# Mutations in a nanobody designed against a Weeksellaceae DinB family protein

Target sequence: MNYQILRTIIDTELKRFEIISEDEWVYKASPEKWSRKEILGHLCDSAFTNIRRFVVTQYKENENIVYDQDEWVKAQNYQNIPAAEVINLWKDCSHCRKYAR

Starting nanobody (VHH): QVQLQESGGGVVGPGGSLRLACAFSGRTISDFLMAWFRQTPGEERDFVAAISRRGDRTSYGDFVEGRFTITRDNAKNTVNLQMNFLKPEDTADYYCAARDGRAGHFDFDYWGQGTQVTVSS

Modelled complex:
């Protein structure tokens, strides 16, 4: 992905996140559905896993790295983390692929 | 049942001003985050501005450069976009959009039909 295109996407999404209140971040339509905050947290979990895949494949062949996304969202406890912190984590995770060597 | 109707578009010279309005009906606007987007033919929609349900937070696209102001009047079920110092690059169809604050997603669910803004000499 072109770095300027990626940066534009990230900056645009950040602006949309800034107007969302904490009660809107934590709202769950039902107990089994993720809130907005948990969805954003899951995107961070996916990025962490992809970074691990990128690194491991440079020194191991045919490694299949998988994770349990529901258990990760539970364990990370994104619901109880301030939205600003999850947003910052998402921003940093979204930038990490551009620096992979 | 939610419906959005934009108005106030038109033709203006460079450096001019326009005030767009979005009439919201079917439900109470105070439950919704409101936004403006714009689109030129053959391109994806660009984020212009957004405003929180209570109006205490606003956000703008980088190209706005302080020239536009989004406001809302929840008693009148309206959202406005004051556009100043207009440039030819601002020529586009402008769309009002709404998202229920209690929705469990980030997408805007309701869109108007758009109003054309043309900036030319």
């Amino acid at each position: 992905m072109n770095y300027q295109i990626l940066r534009t996407i990230i900056d645009t999404e950040l602006k949309r996140f800034e107007i969302i209140s904490e009660d809107e971040w934590v709202y769950k339509a039902s107990p089994e559905k993720w809130s907005r905050k948990e969805i954003l947290g899951h995107l961070c979990d996916s990025a962490f896993t992809n970074i691990r895949r990128f690194v491991v494949t440079q020194y191991k062949e045919n490694e299949n790295i998988v994770y349990d996304q529901d258990e990760w969202v539970k364990a990370q406890n994104y619901q109880n983390i301030p939205a600003a912190e999850v947003i910052n984590l998402w921003k940093d995770c979204s930038h990490c692929r551009k620096y992979a060597r | 049942q939610v419906q959005l109707q934009e108005s106030g578009g038109g033709v203006v010279g460079p450096g001019g001003s326009l005030r767009l309005a979005c009439a919201f009906s079917g439900r109470t606007i105070s439950d919704f985050l409101m936004a403006w987007f714009r689109q030129t033919p053959g391109e994806e929609r660009d984020f212009v501005a957004a405003i929180s349900r209570r109006g205490d937070r606003t956000s703008y696209g980088d190209f706005v450069e302080g020239r536009f102001t989004i406001t809302r009047d929840n008693a009148k079920n309206t959202v406005n976009l004051q556009m100043n110092f207009l440039k030819p690059e601002d020529t586009a169809d402008y769309y009002c959009a709404a998202r229920d604050g209690r929705a469990g997603h980030f997408d805007f669910d309701y869109w108007g039909q758009g109003t054309q803004v043309t900036v030319s000499s």

The site comprises helical target residues T12, E13, K15–I19, E24, W25, R36, I39 and L40, and loop residues I20, Y27, W34 and S35. Initially, the nanobody's CDR1 and CDR2 meet target I19, while CDR3 gathers around target R36. Numbering is sequential along each chain rather than by an antibody scheme, and all mutations are in the nanobody.

All structures and effects on binding described here are computed, not measured. Each variant is built on and compared with the current lead, beginning with the starting design.

## S52M + G104D

S52 in CDR2 grazes target I19, and G104 in CDR3 grazes target R36 and I39. The variant is expected to be a much weaker binder and is dropped. It has no reliable pose, perhaps because one or both positions lack room for these larger side chains.

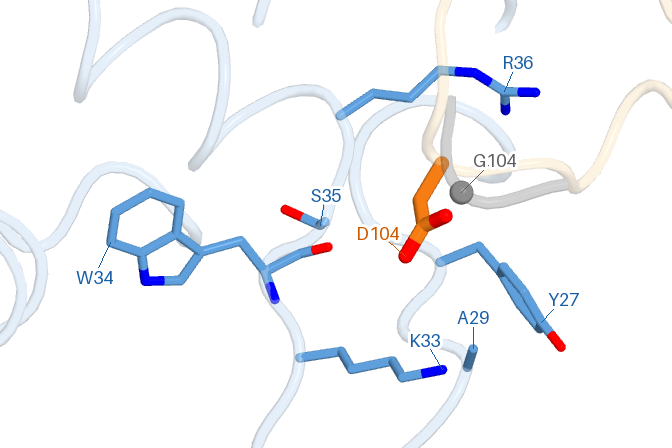
G104D overlaid on the starting pose near target W34, S35 and R36, with the old side chain gray, the new one orange and target residues blue. Each close-up shows one of several predicted models, with close polar atoms joined by dashes; a bond that most other predictions lack is treated as absent in the text.

## R57K + G101A

R57 in CDR2 rests on target I19, and the backbone of G101 in CDR3 hydrogen-bonds to target R36. Predicted binding is essentially unchanged, so the starting design stays. Both contacts survive and A101 reaches target E24, while other small gains and losses may cancel.

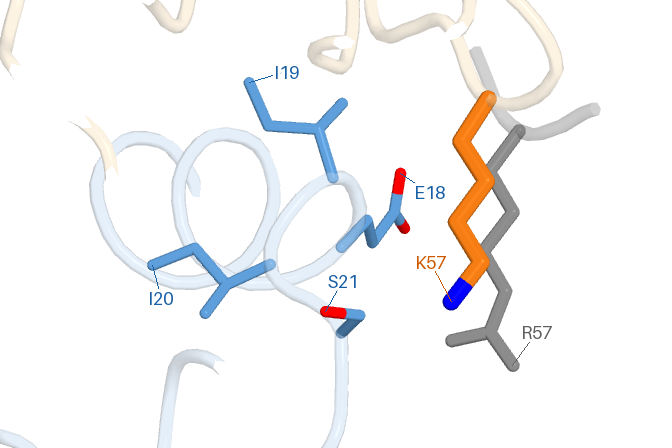
R57K beside target E18, I19 and I20.

## S59N + G104A

S59 in CDR2 lies against target K15 and hydrogen-bonds to its backbone; G104 has only glancing contacts. This pair is expected to enhance affinity and becomes the current lead. N59 keeps the serine's interactions and adds a hydrogen bond to target E18, plausibly because its amide reaches farther. A104 brushes target W34 and S35 and may also contribute.

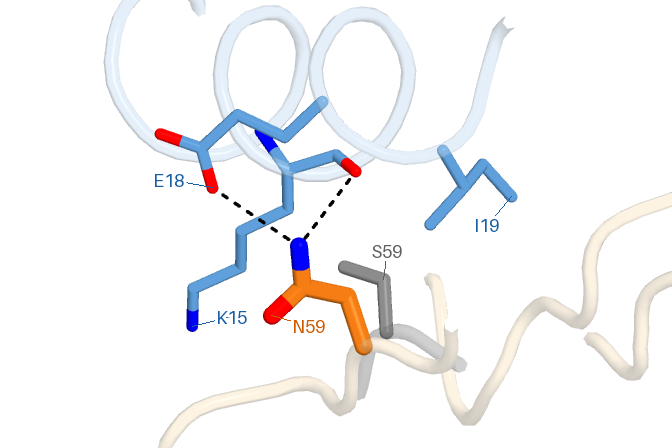
S59N with target K15, E18 and I19.

## R99M + F106I + F108Y

In CDR3, R99 sits near the like-charged target R36, F106 packs against target F17, I20, W25 and R36, and F108 skims target R16. Predicted binding is greatly improved, and all three mutations are carried forward.

M99 now packs against target R36, probably replacing repulsion with contact along the arginine's nonpolar stem. I106 touches target F17 and R36 and makes a backbone hydrogen bond to target R16, on which Y108 also settles. Their separate contributions are unknown.

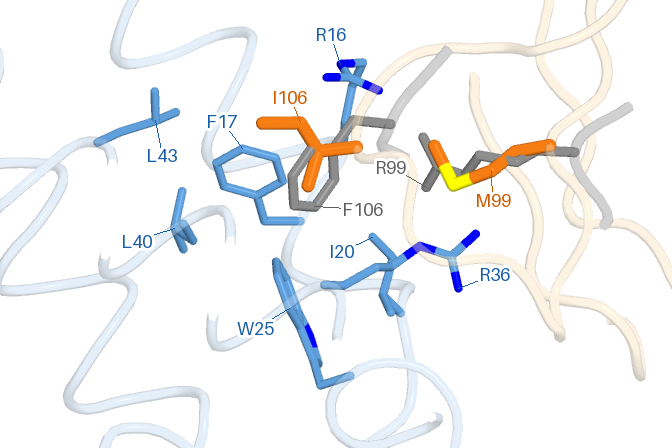
F106I and R99M among target R16, F17, W25 and R36.

## N59I + D100N + A103R

N59 hydrogen-bonds to target K15 and E18, while D100 and A103 in CDR3 bind target R36 through their backbones. The combination is predicted to weaken binding and is not kept. The backbone bonds to target R36 persist, but I59 offers only packing. Losing the amide's hydrogen bonds may be costly, as may adding positive charge near target R36.

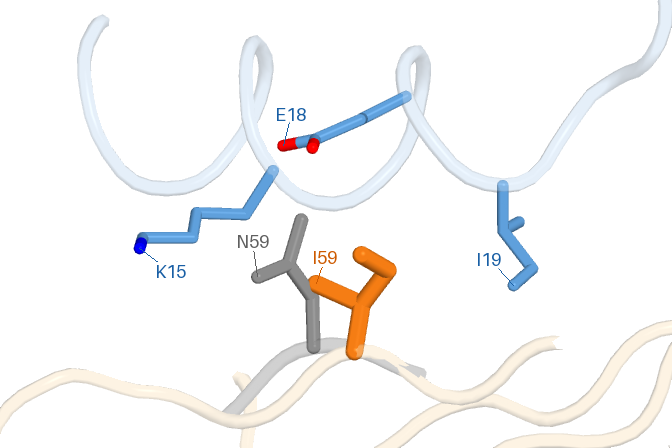
N59I with target K15, E18 and I19.

## I51V + R57N + A103V + I106V

I51 in CDR2 skims target I19; R57 packs there and bonds to the backbone of target E18. A103 bonds to target R36, and I106 contacts target R16, F17 and R36. A much weaker binder is expected, and the current lead stands. N57 loses the hydrogen bond, and V106 trades target F17 and R36 for I39, suggesting that valine fills this hydrophobic pocket less well.

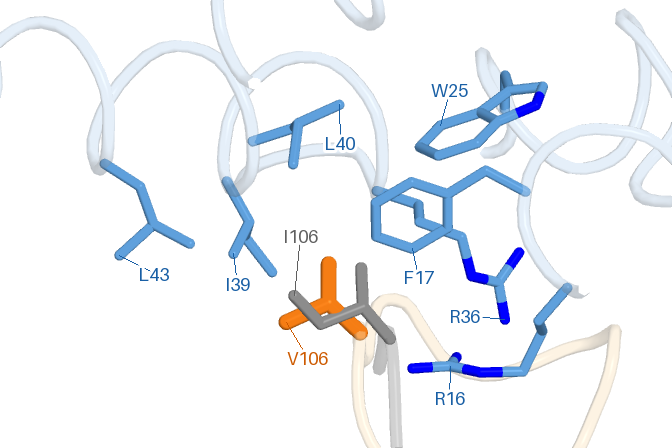
I106V among target F17, W25, R36 and I39.

## R102T + A103D

R102 in CDR3 lies on target Y27, and A103 makes its backbone bond to target R36. Predicted binding is sharply reduced, so neither change is adopted. T102 hardly reaches target Y27, and nanobody M99 loses contact with target R36. D103 keeps the backbone bond but forms no salt bridge. These shifts do not clearly explain so large a drop.

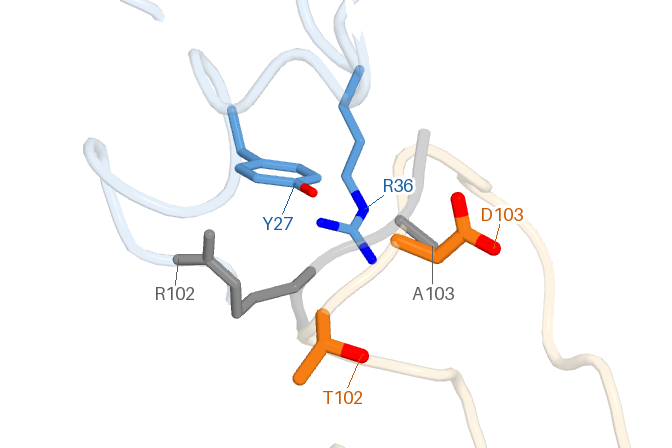
A103D and R102T near target Y27 and R36.

## R54S + R57K + G101L + R102T

R54 in CDR2 has no consistent partner. R57 contacts target E18 and I19, G101 bonds to target R36, and R102 lies on target Y27. This variant is expected to be a stronger binder and becomes the current lead.

L101 gives up the backbone bond but packs against target I20 and E24, while nanobody M99 gains contact with target R16 and I20. Added nonpolar packing plausibly outweighs the contacts lost at positions 57 and 102. Since R102T is tolerated here, A103D is the likelier cause of the preceding result.

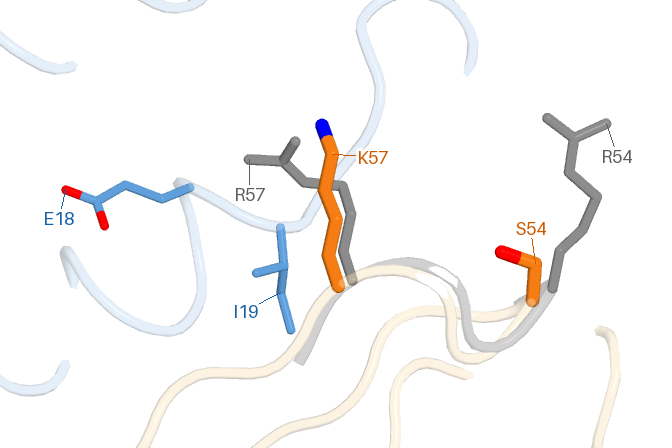
R57K and R54S, shown with target E18 and I19.

## S52I + I106D

S52 grazes target I19. In the current lead, I106 nestles among target F17, W25, R36, I39 and L40. The pair is expected to reduce affinity severely and is discarded. No dependable pose emerges. Burying a carboxylate in a largely hydrophobic pocket would be costly, and bulk at position 52 is again suspect.

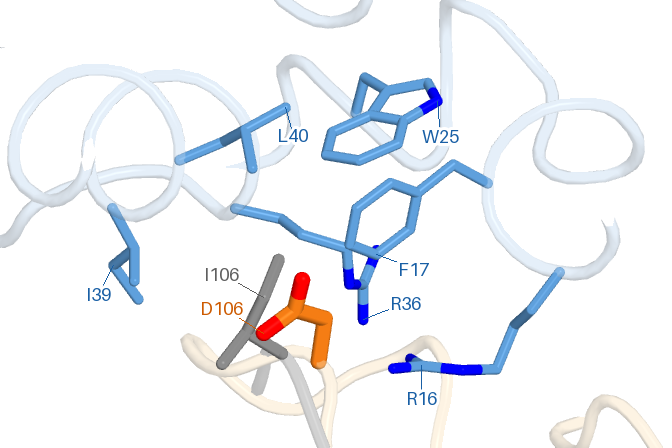
I106D overlaid on the current lead's pose among target F17, W25, I39 and L40.

## T58N + N59W + M99W + L101Y

T58 in CDR2 skims target I19, and N59 bonds to target K15 and E18. M99 packs against target R16, I20 and R36, and L101 against target I20 and E24. Predicted binding is greatly reduced, and the current lead stays. The complex cannot be modelled with confidence; the bulky aromatic rings may overcrowd the interface.

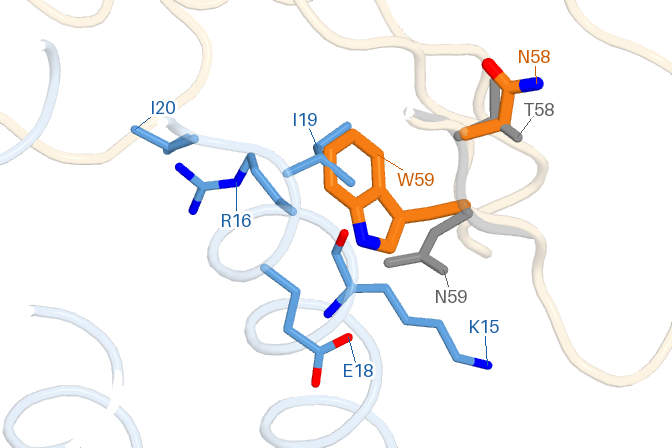
N59W and T58N overlaid on the current lead's pose near target K15, E18 and I19.

## L33E + N59D + M99W + T102V

L33 in CDR1 covers target R16, I19 and I20. N59 bonds to target K15 and E18, M99 packs beside target R36, and T102 brushes target Y27. The set is predicted to weaken binding markedly and is rejected. Without a reliable pose, the causes are conjectural: E33 would put charge on a nonpolar patch, D59 could repel target E18, and W99 may be too large.

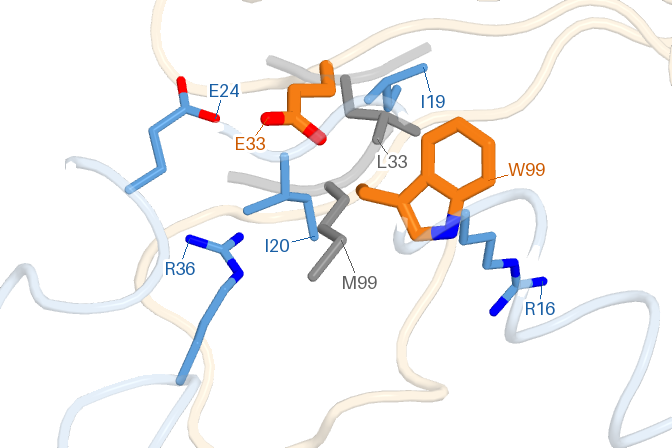
L33E and M99W with target R16, I19, I20 and R36.

## T102E + D107E + Y108N

T102 brushes target Y27, D107 in CDR3 lies near the like-charged target E13, and Y108 rests on target R16. A weaker binder is expected, leaving the current lead in place. E107 moves clear of target E13 and N108 still touches target R16, but nanobody M99 and I106 lose some packing. The tyrosine ring may help hold CDR3 in position.

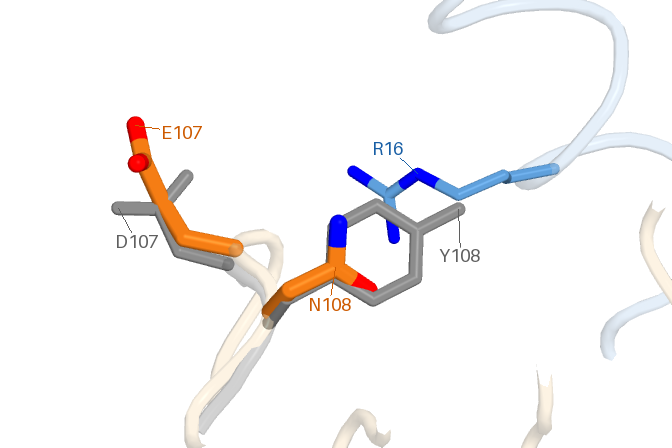
Y108N and D107E beside target R16.

## G55D + N59S + I106F + Y108V

G55 in CDR2 has no consistent partner, N59 bonds to target K15 and E18, I106 occupies the pocket at target F17, and Y108 rests on target R16. These mutations are expected to reduce affinity substantially and are not retained. F106 matches the isoleucine's contacts, but S59 loses target E18, and V108 scarcely reaches target R16. Nanobody L33 and M99 also leave that arginine, so looser packing around it may contribute.

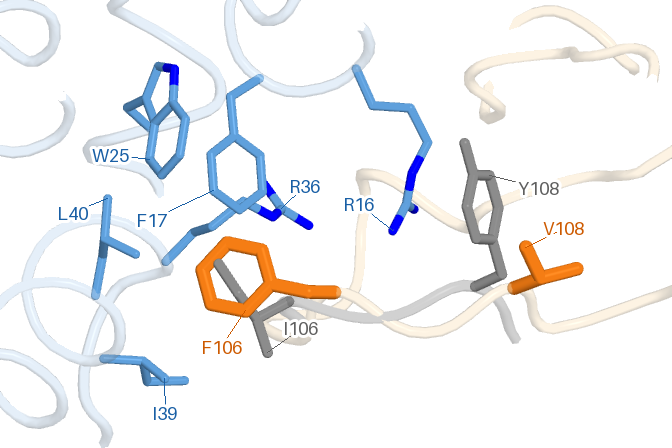
I106F and Y108V with target R16, F17, W25 and I39.

## L33R + A103L + A104L

L33 covers target R16, I19 and I20, A103 bonds to target R36, and A104 sits against target S35. Predicted binding is much reduced, and the variant is set aside. No credible pose is found. R33 could repel target R16, and the leucines may not fit where CDR3 runs close to the target.

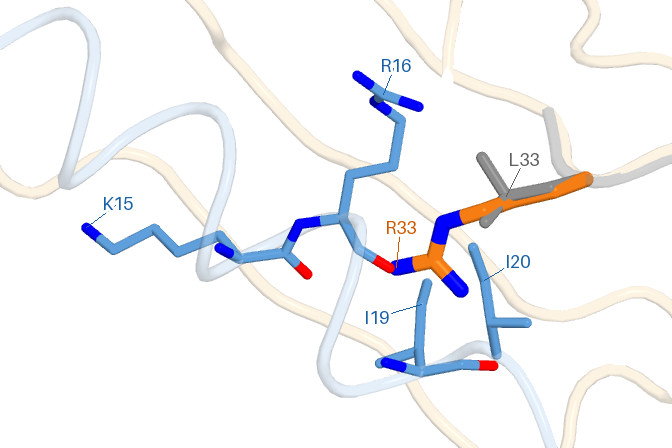
L33R overlaid on the current lead's pose near target R16, I19 and I20.

## L33N + T102I + A104S

L33 spans target R16, I19 and I20, T102 brushes target Y27, and A104 touches target S35. The variant is expected to be a weaker binder and is not adopted. N33 hydrogen-bonds to target E24, S104 bonds to the backbone of target A29, and I102 packs on target Y27. These gains apparently fail to offset the packing that positions 33, 99, 101 and 106 lose at target R16, I20 and W25.

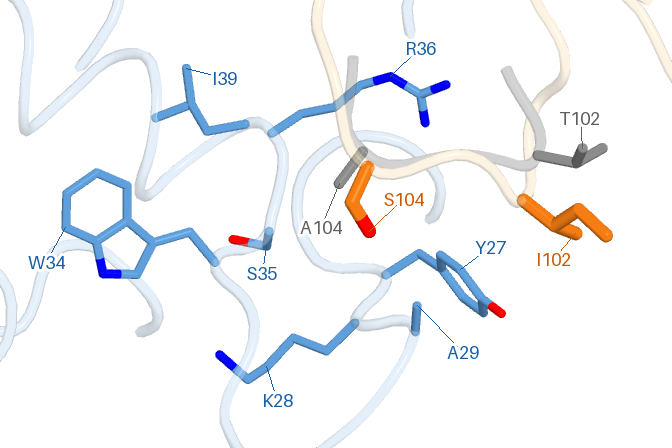
A104S and T102I near target Y27, A29 and S35.

## L33I + K57R + L101I

L33 contacts target R16, I19 and I20, K57 rests on target I19, and L101 on target I20 and E24. The combination is predicted to weaken binding greatly, so the current lead remains. R57 keeps its partner, but I33 loses target R16, I101 loses target I20, and nanobody I106 packs less fully. Shape seems to matter as well as hydrophobicity, since isoleucine branches closer to the backbone than leucine.

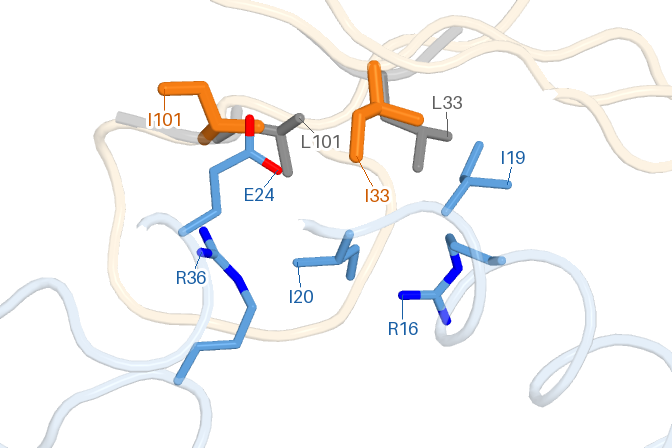
L33I and L101I around target R16, I19, I20 and E24.

## L33V + D100S

L33 covers target R16, I19 and I20, and the backbone of D100 bonds to target R36. A much weaker binder is expected, and neither mutation is kept. S100 preserves the bond, but V33 reaches only target I19, and nanobody L101, A104 and I106 also lose contacts. Valine is probably too short for this patch, and a new salt bridge from nanobody D107 to target R16 does not compensate.

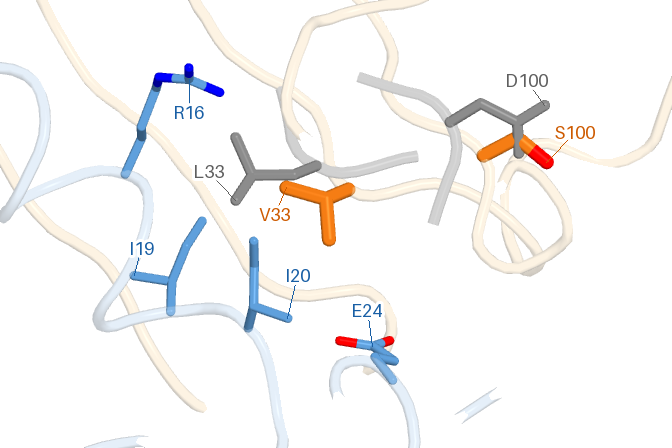
L33V and D100S with target R16, I19 and I20.

## The best design and what the target favors

The best design carries R54S + R57K + S59N + R99M + G101L + R102T + G104A + F106I + F108Y. Its interface is modelled with confidence, and it is expected to be a much stronger binder than the starting nanobody.

Final sequence: QVQLQESGGGVVGPGGSLRLACAFSGRTISDFLMAWFRQTPGEERDFVAAISRSGDKTNYGDFVEGRFTITRDNAKNTVNLQMNFLKPEDTADYYCAAMDLTAAHIDYDYWGQGTQVTVSS

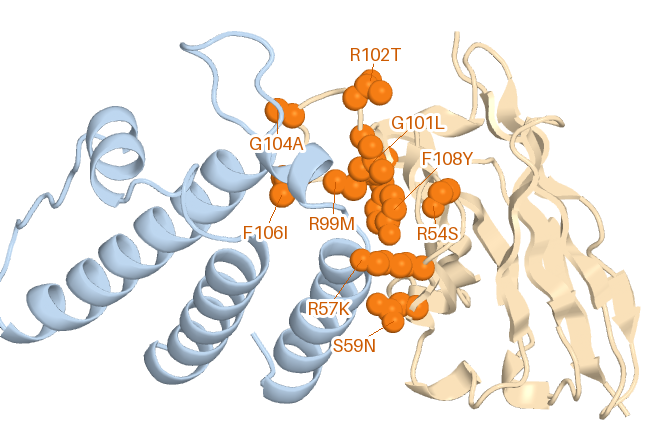
The final complex, with the target pale blue, the nanobody pale orange and side chains that differ from the start as orange spheres.

Because mutations always come in groups, preferences at single positions are inferences. The predictions favor a well-fitted nonpolar core: nanobody L33, M99 and L101 converging on target I20, I106 in the pocket lined by target F17, W25, I39 and L40, and an aromatic Y108 against target R16.

Polar contacts surround this core. The neutral amide of nanobody N59 bridges target K15 and E18, and nanobody R53 and D62, never varied, form salt bridges with target E24 and K15, respectively. The nanobody backbone at positions 100, 103 and 105 holds target R36.

The predictions favor small side chains at nanobody positions 52, 103 and 104. They argue against charge at 33, 99 or 106, tryptophan at 99, shorter or differently branched replacements for the leucines, and extra hydrogen bonds gained at the expense of core packing.